User: A lone arginine stands among the prolines, serines and hydrophobic residues at a site on this target, a GreA/GreB family elongation factor from Bacteria candidate phyla.

Target sequence: MKTQRTIPFTQGKFDQMQKRYDFLQTELVAVMARLKAAGEMGDRSENGAYKYAKFELGNIRRESNKLRRLLDQGFVVTSMGGTQTIGFGSQVTVRSGTSTRTFTLVSQFESDPQANLLSAESPLGRAVVGQRQGTTVQVTAPSGTKEYLIEQVA

Starting minibinder: SEEERKRLNEIVDWLMISTPHVTEDIARDYLLGLLKKGKITPDEFKKGMKLQRKWIKVQEARAAAASQ

Co-folded model of the target and the binder:
Amino acid sequence: MKTQRTIPFTQGKFDQMQKRYDFLQTELVAVMARLKAAGEMGDRSENGAYKYAKFELGNIRRESNKLRRLLDQGFVVTSMGGTQTIGFGSQVTVRSGTSTRTFTLVSQFESDPQANLLSAESPLGRAVVGQRQGTTVQVTAPSGTKEYLIEQVA
Amino acid sequence: SEEERKRLNEIVDWLMISTPHVTEDIARDYLLGLLKKGKITPDEFKKGMKLQRKWIKVQEARAAAASQ
Repeated sequence: MKTQRTIPFTQGKFDQMQKRYDFLQTELVAVMARLKAAGEMGDRSENGAYKYAKFELGNIRRESNKLRRLLDQGFVVTSMGGTQTIGFGSQVTVRSGTSTRTFTLVSQFESDPQANLLSAESPLGRAVVGQRQGTTVQVTAPSGTKEYLIEQVA
Repeated sequence: SEEERKRLNEIVDWLMISTPHVTEDIARDYLLGLLKKGKITPDEFKKGMKLQRKWIKVQEARAAAASQ
């Protein structure tokens, strides 16, 4: 079966997902051992330790399946230029008036506006990708067009 | 209040420009996160959800027009 790798990640995030996946595989073994031990001590359906271990197993499987899919469909994107050119994985500081915001461009699967992790496919992400420090970009927001000066790229 | 409205507009604007396809579930999770952190009140959550639903509809209308 041909795996299509269509989801970009930073090297750090991809490594983090791989490490988390590997850790969950060791936890899966531990939980399965606890499940077996709890089941051998009594009726499995009425054993609190058995039920809790089964709950943990479900959680581990769900997270592992999500990570496996992302790892199978993911690829690592490296910077194409110097630190001044904005791309996937760049940390960007923008200014609008007296306010500044710093964010990191990530995949839509990592996006978290509260943690300042923006998708490169977002309106602001699309506007800044390929630009460099000192460039001004315009972004349409619900309350109107906003203008951002790209102050810093790391 | 006027301060409340400005804050809600900034919160909504940020979600809409930082996220490519805002759904109602995404907006709810975002605003619930702010509520749990104490950054908005339950009344601001309700008003925020109403404002987010409005802009999600605008987002969908613009996407439909662009694809023709």

How do they meet?

Advisor: Every structure and outcome here comes from computation rather than measurement. The binder has 68 residues, so any residue numbered above 100 is the target's. Its first helix lies against Arg101, Leu118, Leu124 and the stretch from Val139 to Tyr148. Its second helix reaches Pro113 and Gln114, and its third meets Pro142. Each trial starts from the best design so far and is compared with it.

User: Binder Trp14 rests against Arg101, Phe103, Leu118 and Leu124 and hydrogen-bonds to Pro113's backbone, while Ser18 touches Leu118. Is Trp14Asp with Ser18Tyr expected to keep, gain or lose binding?

Advisor: It is expected to lose binding. Tyr18 reaches Arg101 and both leucines, but Asp14 makes no lasting contact. The tyrosine probably cannot replace everything the tryptophan supplies.

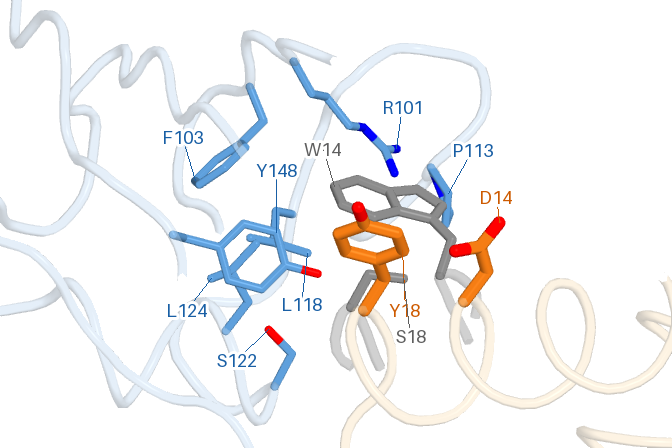
Trp14Asp and Ser18Tyr near Arg101, Leu118 and Leu124, with old side chains gray, new ones orange and target residues blue. Throughout, dashed lines are the polar contacts of just the one model drawn; the description keeps to bonds found in a majority of the models.

User: Ile17 sits against Leu124, Val139, Ala141 and Tyr148, its backbone hydrogen-bonded to Ser122 and Leu124. Does Ile17Val weaken or strengthen the grip?

Advisor: Neither, the predicted grip is essentially unchanged, and isoleucine stays. Valine loses Tyr148 and the Ser122 bond but keeps the rest, while binder Val12 gains Pro142. A slightly smaller branched hydrocarbon apparently suffices.

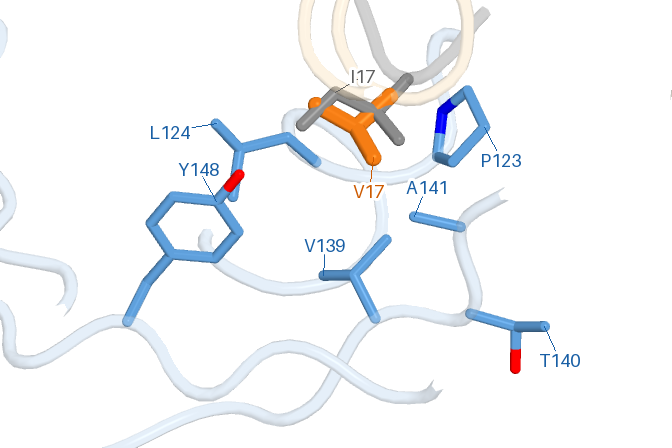
Ile17Val among Leu124, Val139, Ala141 and Tyr148.

User: Asp13 touches Ala141 and Pro142, hydrogen-bonds to Ser143 and forms a salt bridge with Lys146. Should I expect Asp13Gln with Trp14Glu, which removes the ring beside Arg101 and the leucines, to leave binding intact or change it?

Advisor: Expect a change for the worse. Gln13 merely touches Ser143, and Glu14 trades the ring's contacts for a salt bridge with Arg101. That bridge seems too little compensation, though either mutation could be responsible.

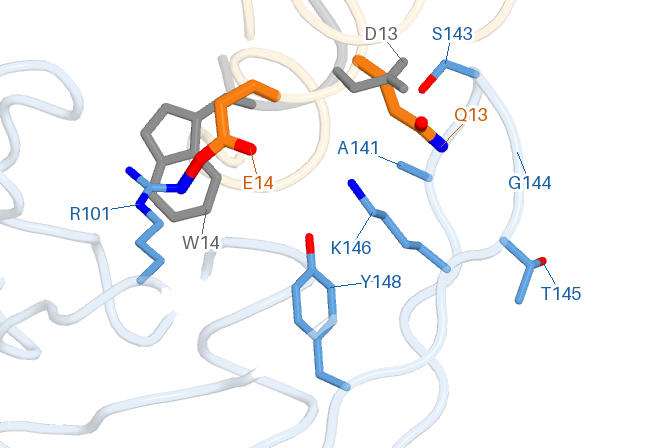
Asp13Gln and Trp14Glu near Arg101, Ser143 and Lys146.

User: Met16 leans on Pro142. Is Met16Phe likely to keep, gain or lose binding?

Advisor: It is predicted to gain binding, and Phe16 joins the best design so far. The partner is still Pro142. Aromatic rings often stack well against proline, which may explain the gain.

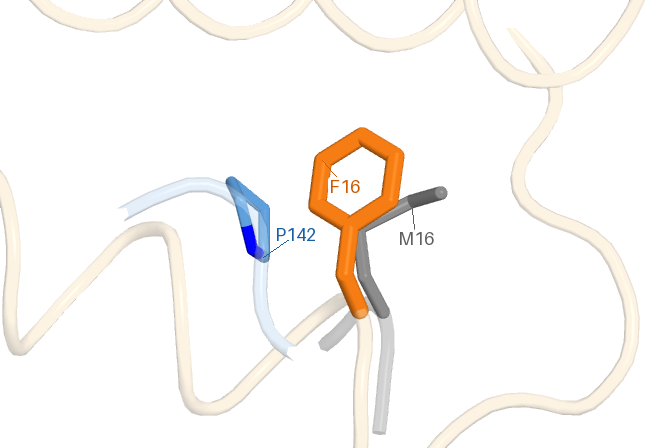
Met16Phe beside Pro142.

User: Trp55, in the third helix, also touches Pro142. Does Trp55Gln weaken or strengthen the grip?

Advisor: The modelled grip is about the same, so tryptophan stays. Glutamine still reaches Pro142, suggesting that this contact needs no ring.

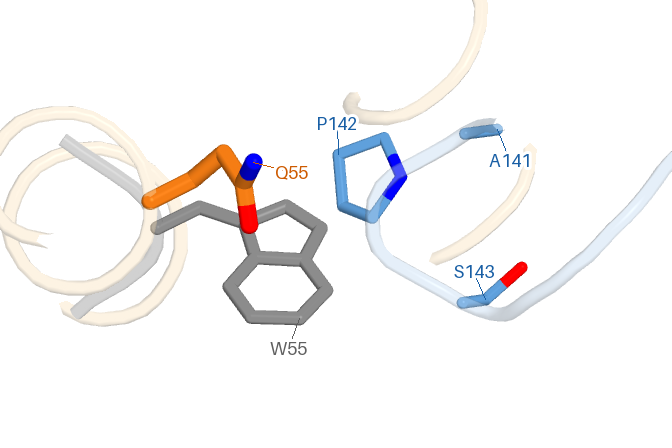
Trp55Gln near Ala141, Pro142 and Ser143.

User: Val12 grazes Pro142, and Ser18 now touches Pro113 and Leu118. Would Val12Tyr with Ser18Phe leave binding intact or change it?

Advisor: Predicted binding changes for the worse. Tyr12 still only grazes Pro142. Phe18 adds Asn116 and Leu117, while binder Trp14 loses Leu118 and gains Tyr148. The new ring at 18 may displace the tryptophan, though its effect is not isolated.

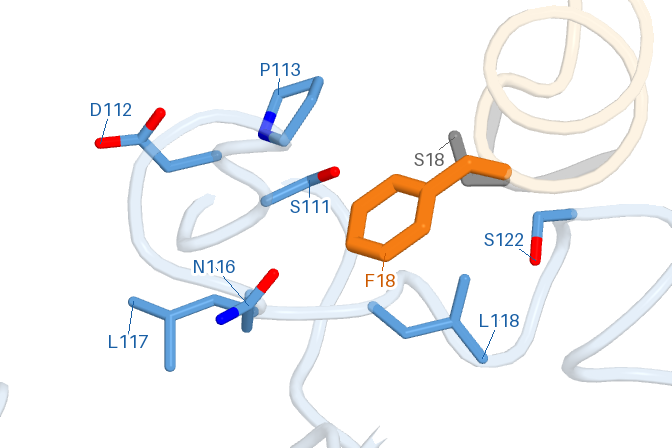
Ser18Phe near Pro113, Asn116, Leu117 and Leu118.

User: With Phe16 on Pro142 and Ser18 against Pro113 and Leu118, is Phe16Ile plus Ser18Leu expected to keep, gain or lose binding?

Advisor: It is expected to lose a great deal. No reliable bound arrangement emerges, so there are no new contacts to interpret. Losing the ring at 16, adding bulk at 18, or both could be the cause.

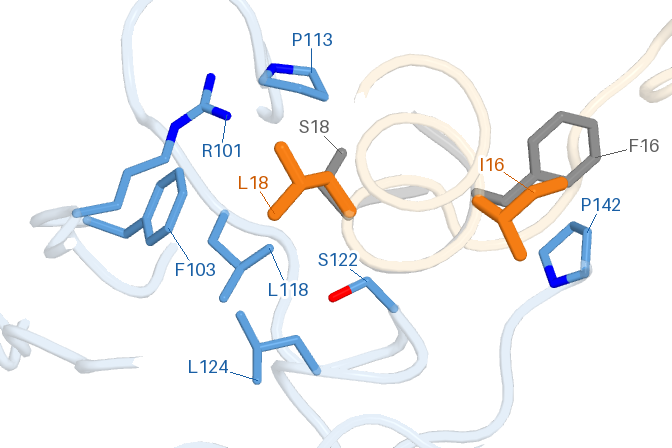
Phe16Ile and Ser18Leu with Pro113, Leu118 and Pro142.

User: Asn9 touches Ser143, and Lys37, in the second helix, hydrogen-bonds to Gln114. Does Asn9Gln with Lys37Asn weaken or strengthen the grip?

Advisor: Neither, by the prediction, and the pair is not kept. Gln9 still touches Ser143, while Asn37 scarcely reaches Gln114. The lysine's hydrogen bond appears dispensable.

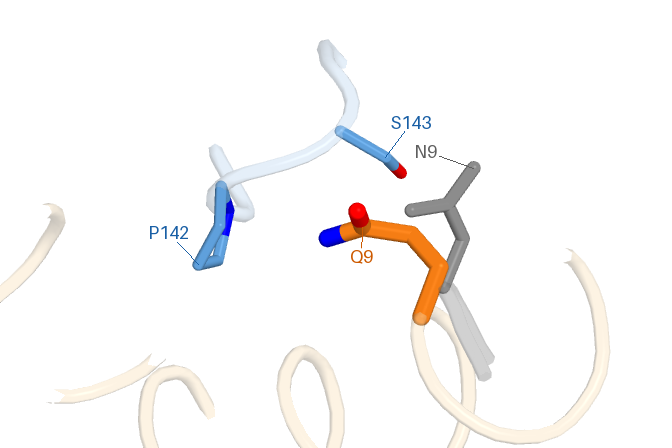
Asn9Gln beside Pro142 and Ser143.

User: Ile17 occupies its hydrophobic patch by Leu124, and Thr19, in the following loop, brushes Pro113, Ser122 and Pro123. Should I expect Ile17Tyr with Thr19Ile to change binding?

Advisor: Expect a large change for the worse. Ile19 settles on Pro113. Tyr17 keeps the backbone bond to Leu124 but stops packing against it and Tyr148, reaching Lys146 instead. Binder Asp13 loses Ala141, Pro142 and its bond to Ser143's backbone. The tyrosine may be too large, unsettling its neighbor.

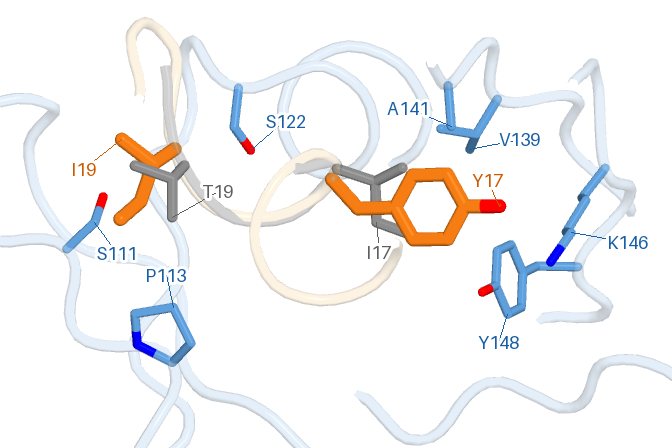
Ile17Tyr and Thr19Ile near Pro113, Val139 and Lys146, with the old binder laid onto the new pose.

User: Asp13 holds Ser143 and Lys146, and Lys37 bonds to Gln114. Is Asp13Gly with Lys37Gln likely to keep, gain or lose binding?

Advisor: The predicted loss is large, and the binder cannot be placed with confidence. Since position 37 tolerates asparagine, suspicion falls on Gly13, which removes the carboxylate and may loosen the helix.

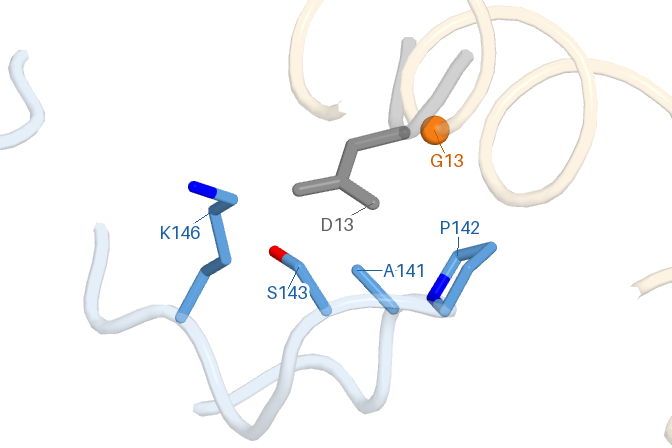
Asp13Gly near Ser143 and Lys146, with the variant laid onto the earlier design's pose.

User: Ile17 touches Leu124, Val139, Ala141 and Tyr148, while Tyr30 lies against Gln114 with a backbone hydrogen bond. Does Ile17Thr with Tyr30Arg weaken or strengthen the grip?

Advisor: It weakens the computed grip. Thr17 loses the packing with Leu124 and Tyr148, and Arg30 touches Gln114 without the bond. Threonine is shaped like the tolerated valine, so its polarity may be a cost, but Arg30 could also contribute.

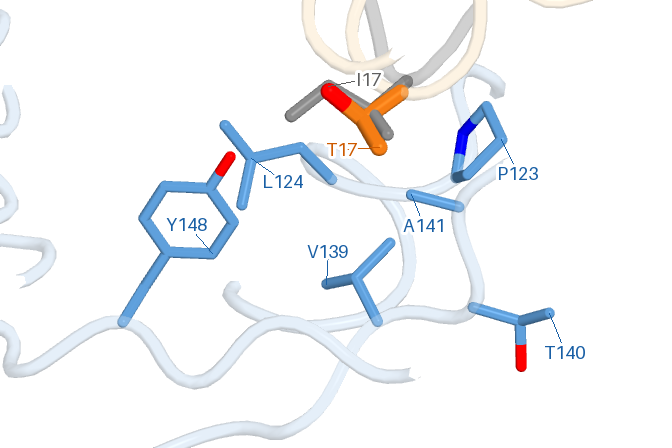
Ile17Thr among Leu124, Val139, Ala141 and Tyr148.

User: Thr19 only skims Pro113, Ser122 and Pro123, and Gln52, in the third helix, has no lasting target contact. Would Thr19Val with Gln52Met leave binding intact or change it?

Advisor: Predicted binding changes for the better, and both mutations are carried forward. Val19 rests on Pro113, and Ile17's backbone regains its bond to Ser122. Swapping a hydroxyl for a methyl plausibly suits the nonpolar proline, although Met52, still off the interface, might help indirectly.

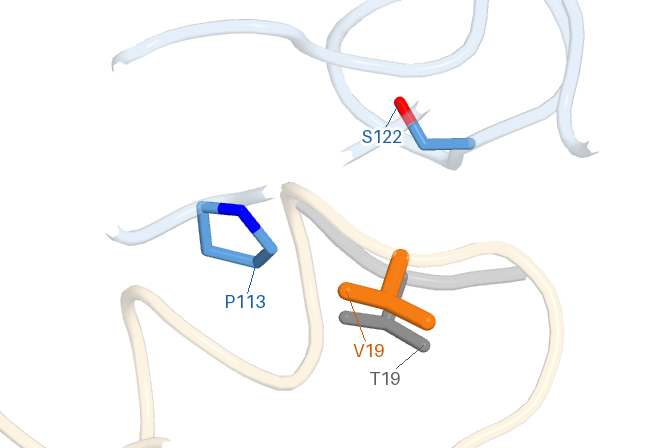
Thr19Val beside Pro113 and Ser122.

User: In the third helix, Gly48 has no regular target partner and Trp55 touches Pro142. Is Gly48Leu with Trp55Glu expected to keep, gain or lose binding?

Advisor: It is expected to keep it, and neither mutation is adopted. Leu48 finds no partner, and Glu55 still meets Pro142, so position 55 seems to accept even a charge.

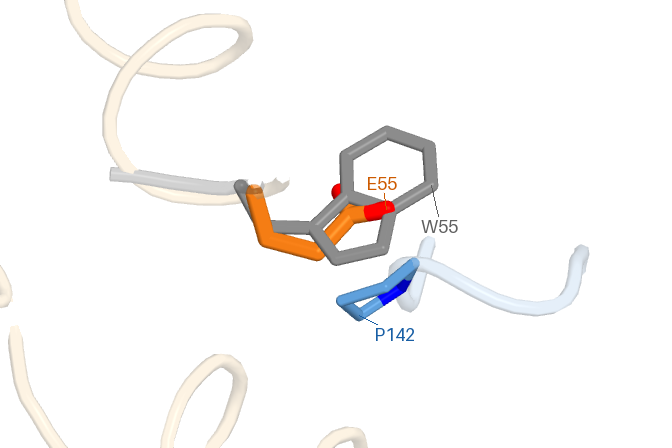
Trp55Glu beside Pro142.

User: Phe16 rests on Pro142 and Val19 on Pro113. Does reverting both, with Phe16Met and Val19Thr, weaken or strengthen the grip?

Advisor: It weakens the predicted grip. Met16 keeps Pro142, but Thr19 hardly reaches Pro113, and Ile17's bond to Ser122 disappears. Met52 is still present, so it apparently cannot sustain the gains alone.

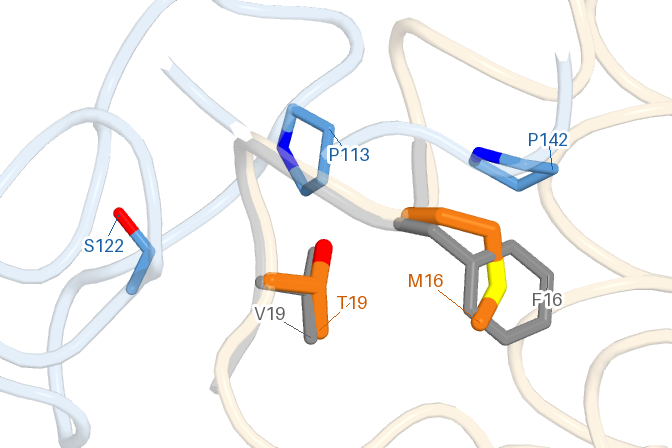
Phe16Met and Val19Thr with Pro113, Ser122 and Pro142.

User: Asn9 touches Ser143, and Ile17 sits between Leu124, Val139, Ala141 and Tyr148. Should I expect Asn9Trp with Ile17Phe to leave binding intact?

Advisor: Expect it to become far worse. Trp9 adds Pro142, while Phe17 trades packing against Leu124 for Lys146. Binder Asp13 no longer lies snugly against Pro142, Ser143 or Lys146. The resemblance to Tyr17 suggests that rings overfill this spot, though Trp9 may share the blame.

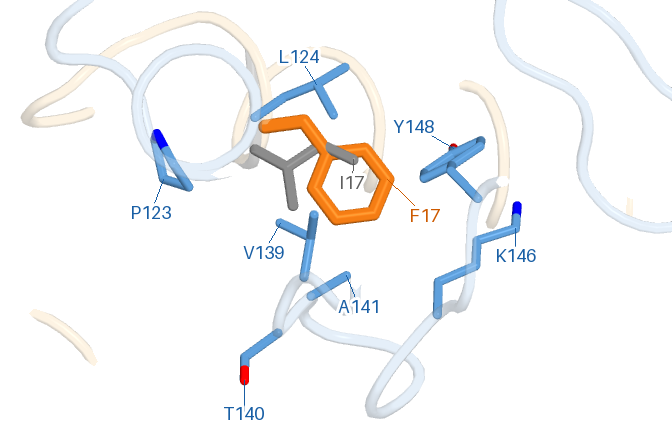
Ile17Phe near Leu124, Val139, Lys146 and Tyr148.

User: Phe16 touches Pro142, and Tyr30 touches Pro113 and Gln114. Is Phe16Tyr with Tyr30His likely to keep, gain or lose binding?

Advisor: It is predicted to lose binding. Tyr16 stays on Pro142. His30 adds a hydrogen bond to Gln114 but leaves Pro113, and binder Pro20 loses Ser122. The lost packing may outweigh the new bond, or the hydroxyl at 16 may be unwelcome.

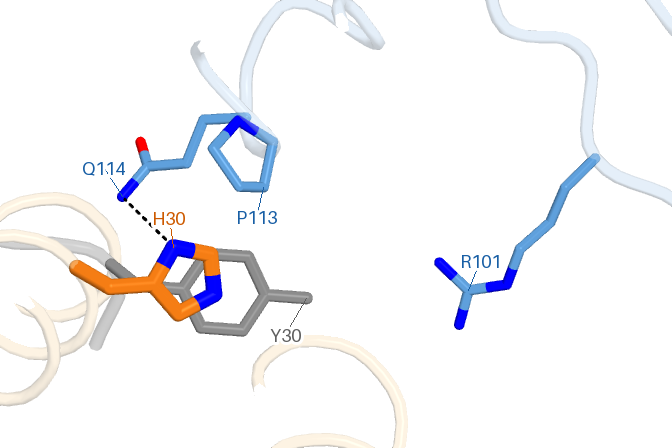
Tyr30His near Pro113 and Gln114.

User: Trp55 meets Pro142, while Ser67, near the binder's end, has no stable target contact. Does Trp55Glu with Ser67Ala weaken or strengthen the grip?

Advisor: Neither, the modelled grip is essentially unchanged, and the pair is set aside. Glu55 keeps Pro142 and Ala67 stays clear, again suggesting that position 55 is permissive.

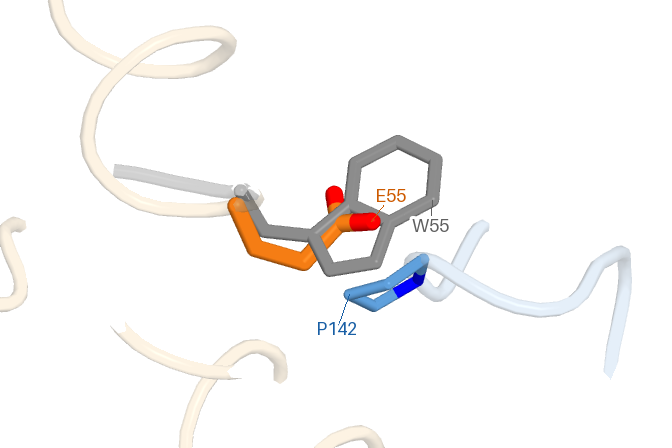
Trp55Glu next to Pro142.

User: Ser1 makes no steady contact, and Trp14 lies against Arg101, Leu118 and Leu124. Would Ser1Gly with Trp14Gln leave binding intact or change it?

Advisor: Predicted binding changes for the better, and both are kept. Gln14 hydrogen-bonds to Arg101 and Tyr148. Binder Ser18 also bonds to Arg101, Glu10 forms a salt bridge with Lys146 and Val12 meets Pro142, though Ile17 loses its Ser122 bond. Gly1 remains off the interface, making Gln14 the likelier cause. Its amide can both donate and accept hydrogen bonds, which may distinguish it from aspartate and glutamate, although each of those comes with another interface mutation.

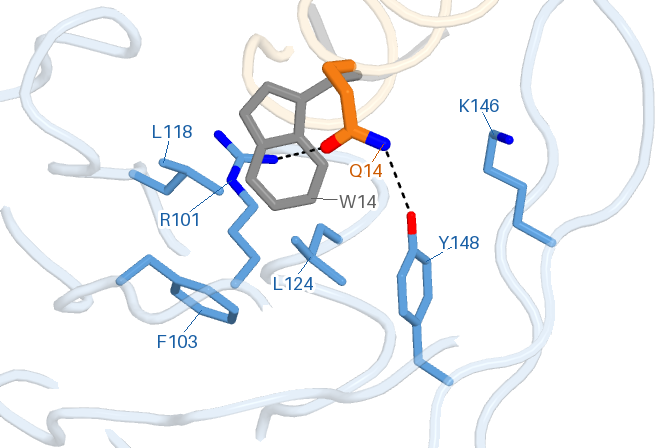
Trp14Gln near Arg101, Leu118, Leu124 and Tyr148.

User: Which design is best overall, and what does this target want?

Advisor: The best carries Ser1Gly, Trp14Gln, Met16Phe, Thr19Val and Gln52Met. Its interface is confidently modelled, and its predicted binding is far better than the starting design's.

Final sequence: GEEERKRLNEIVDQLFISVPHVTEDIARDYLLGLLKKGKITPDEFKKGMKLMRKWIKVQEARAAAASQ

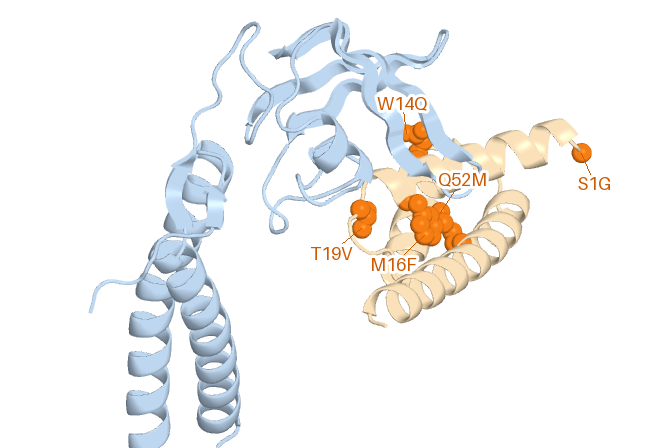
The whole final complex, with the target pale blue, the binder pale orange and side chains that differ from the start as orange spheres.

The predictions favor an interface carried by the binder's first helix and the loop after it. Its apparent anchors are aspartate at 13, for Ser143 and Lys146, and isoleucine or valine at 17, for the hydrophobic patch around Leu124. They also favor phenylalanine at 16 against Pro142, valine at 19 against Pro113, glutamine at 14 linking Arg101 and Tyr148, and tyrosine at 30 beside Gln114. Position 55 is forgiving.

The cautions are less certain because they come from paired mutations, but the predictions argue against rings or threonine at 17, bulky replacements for Ser18, acidic residues at 14, and giving up Asp13.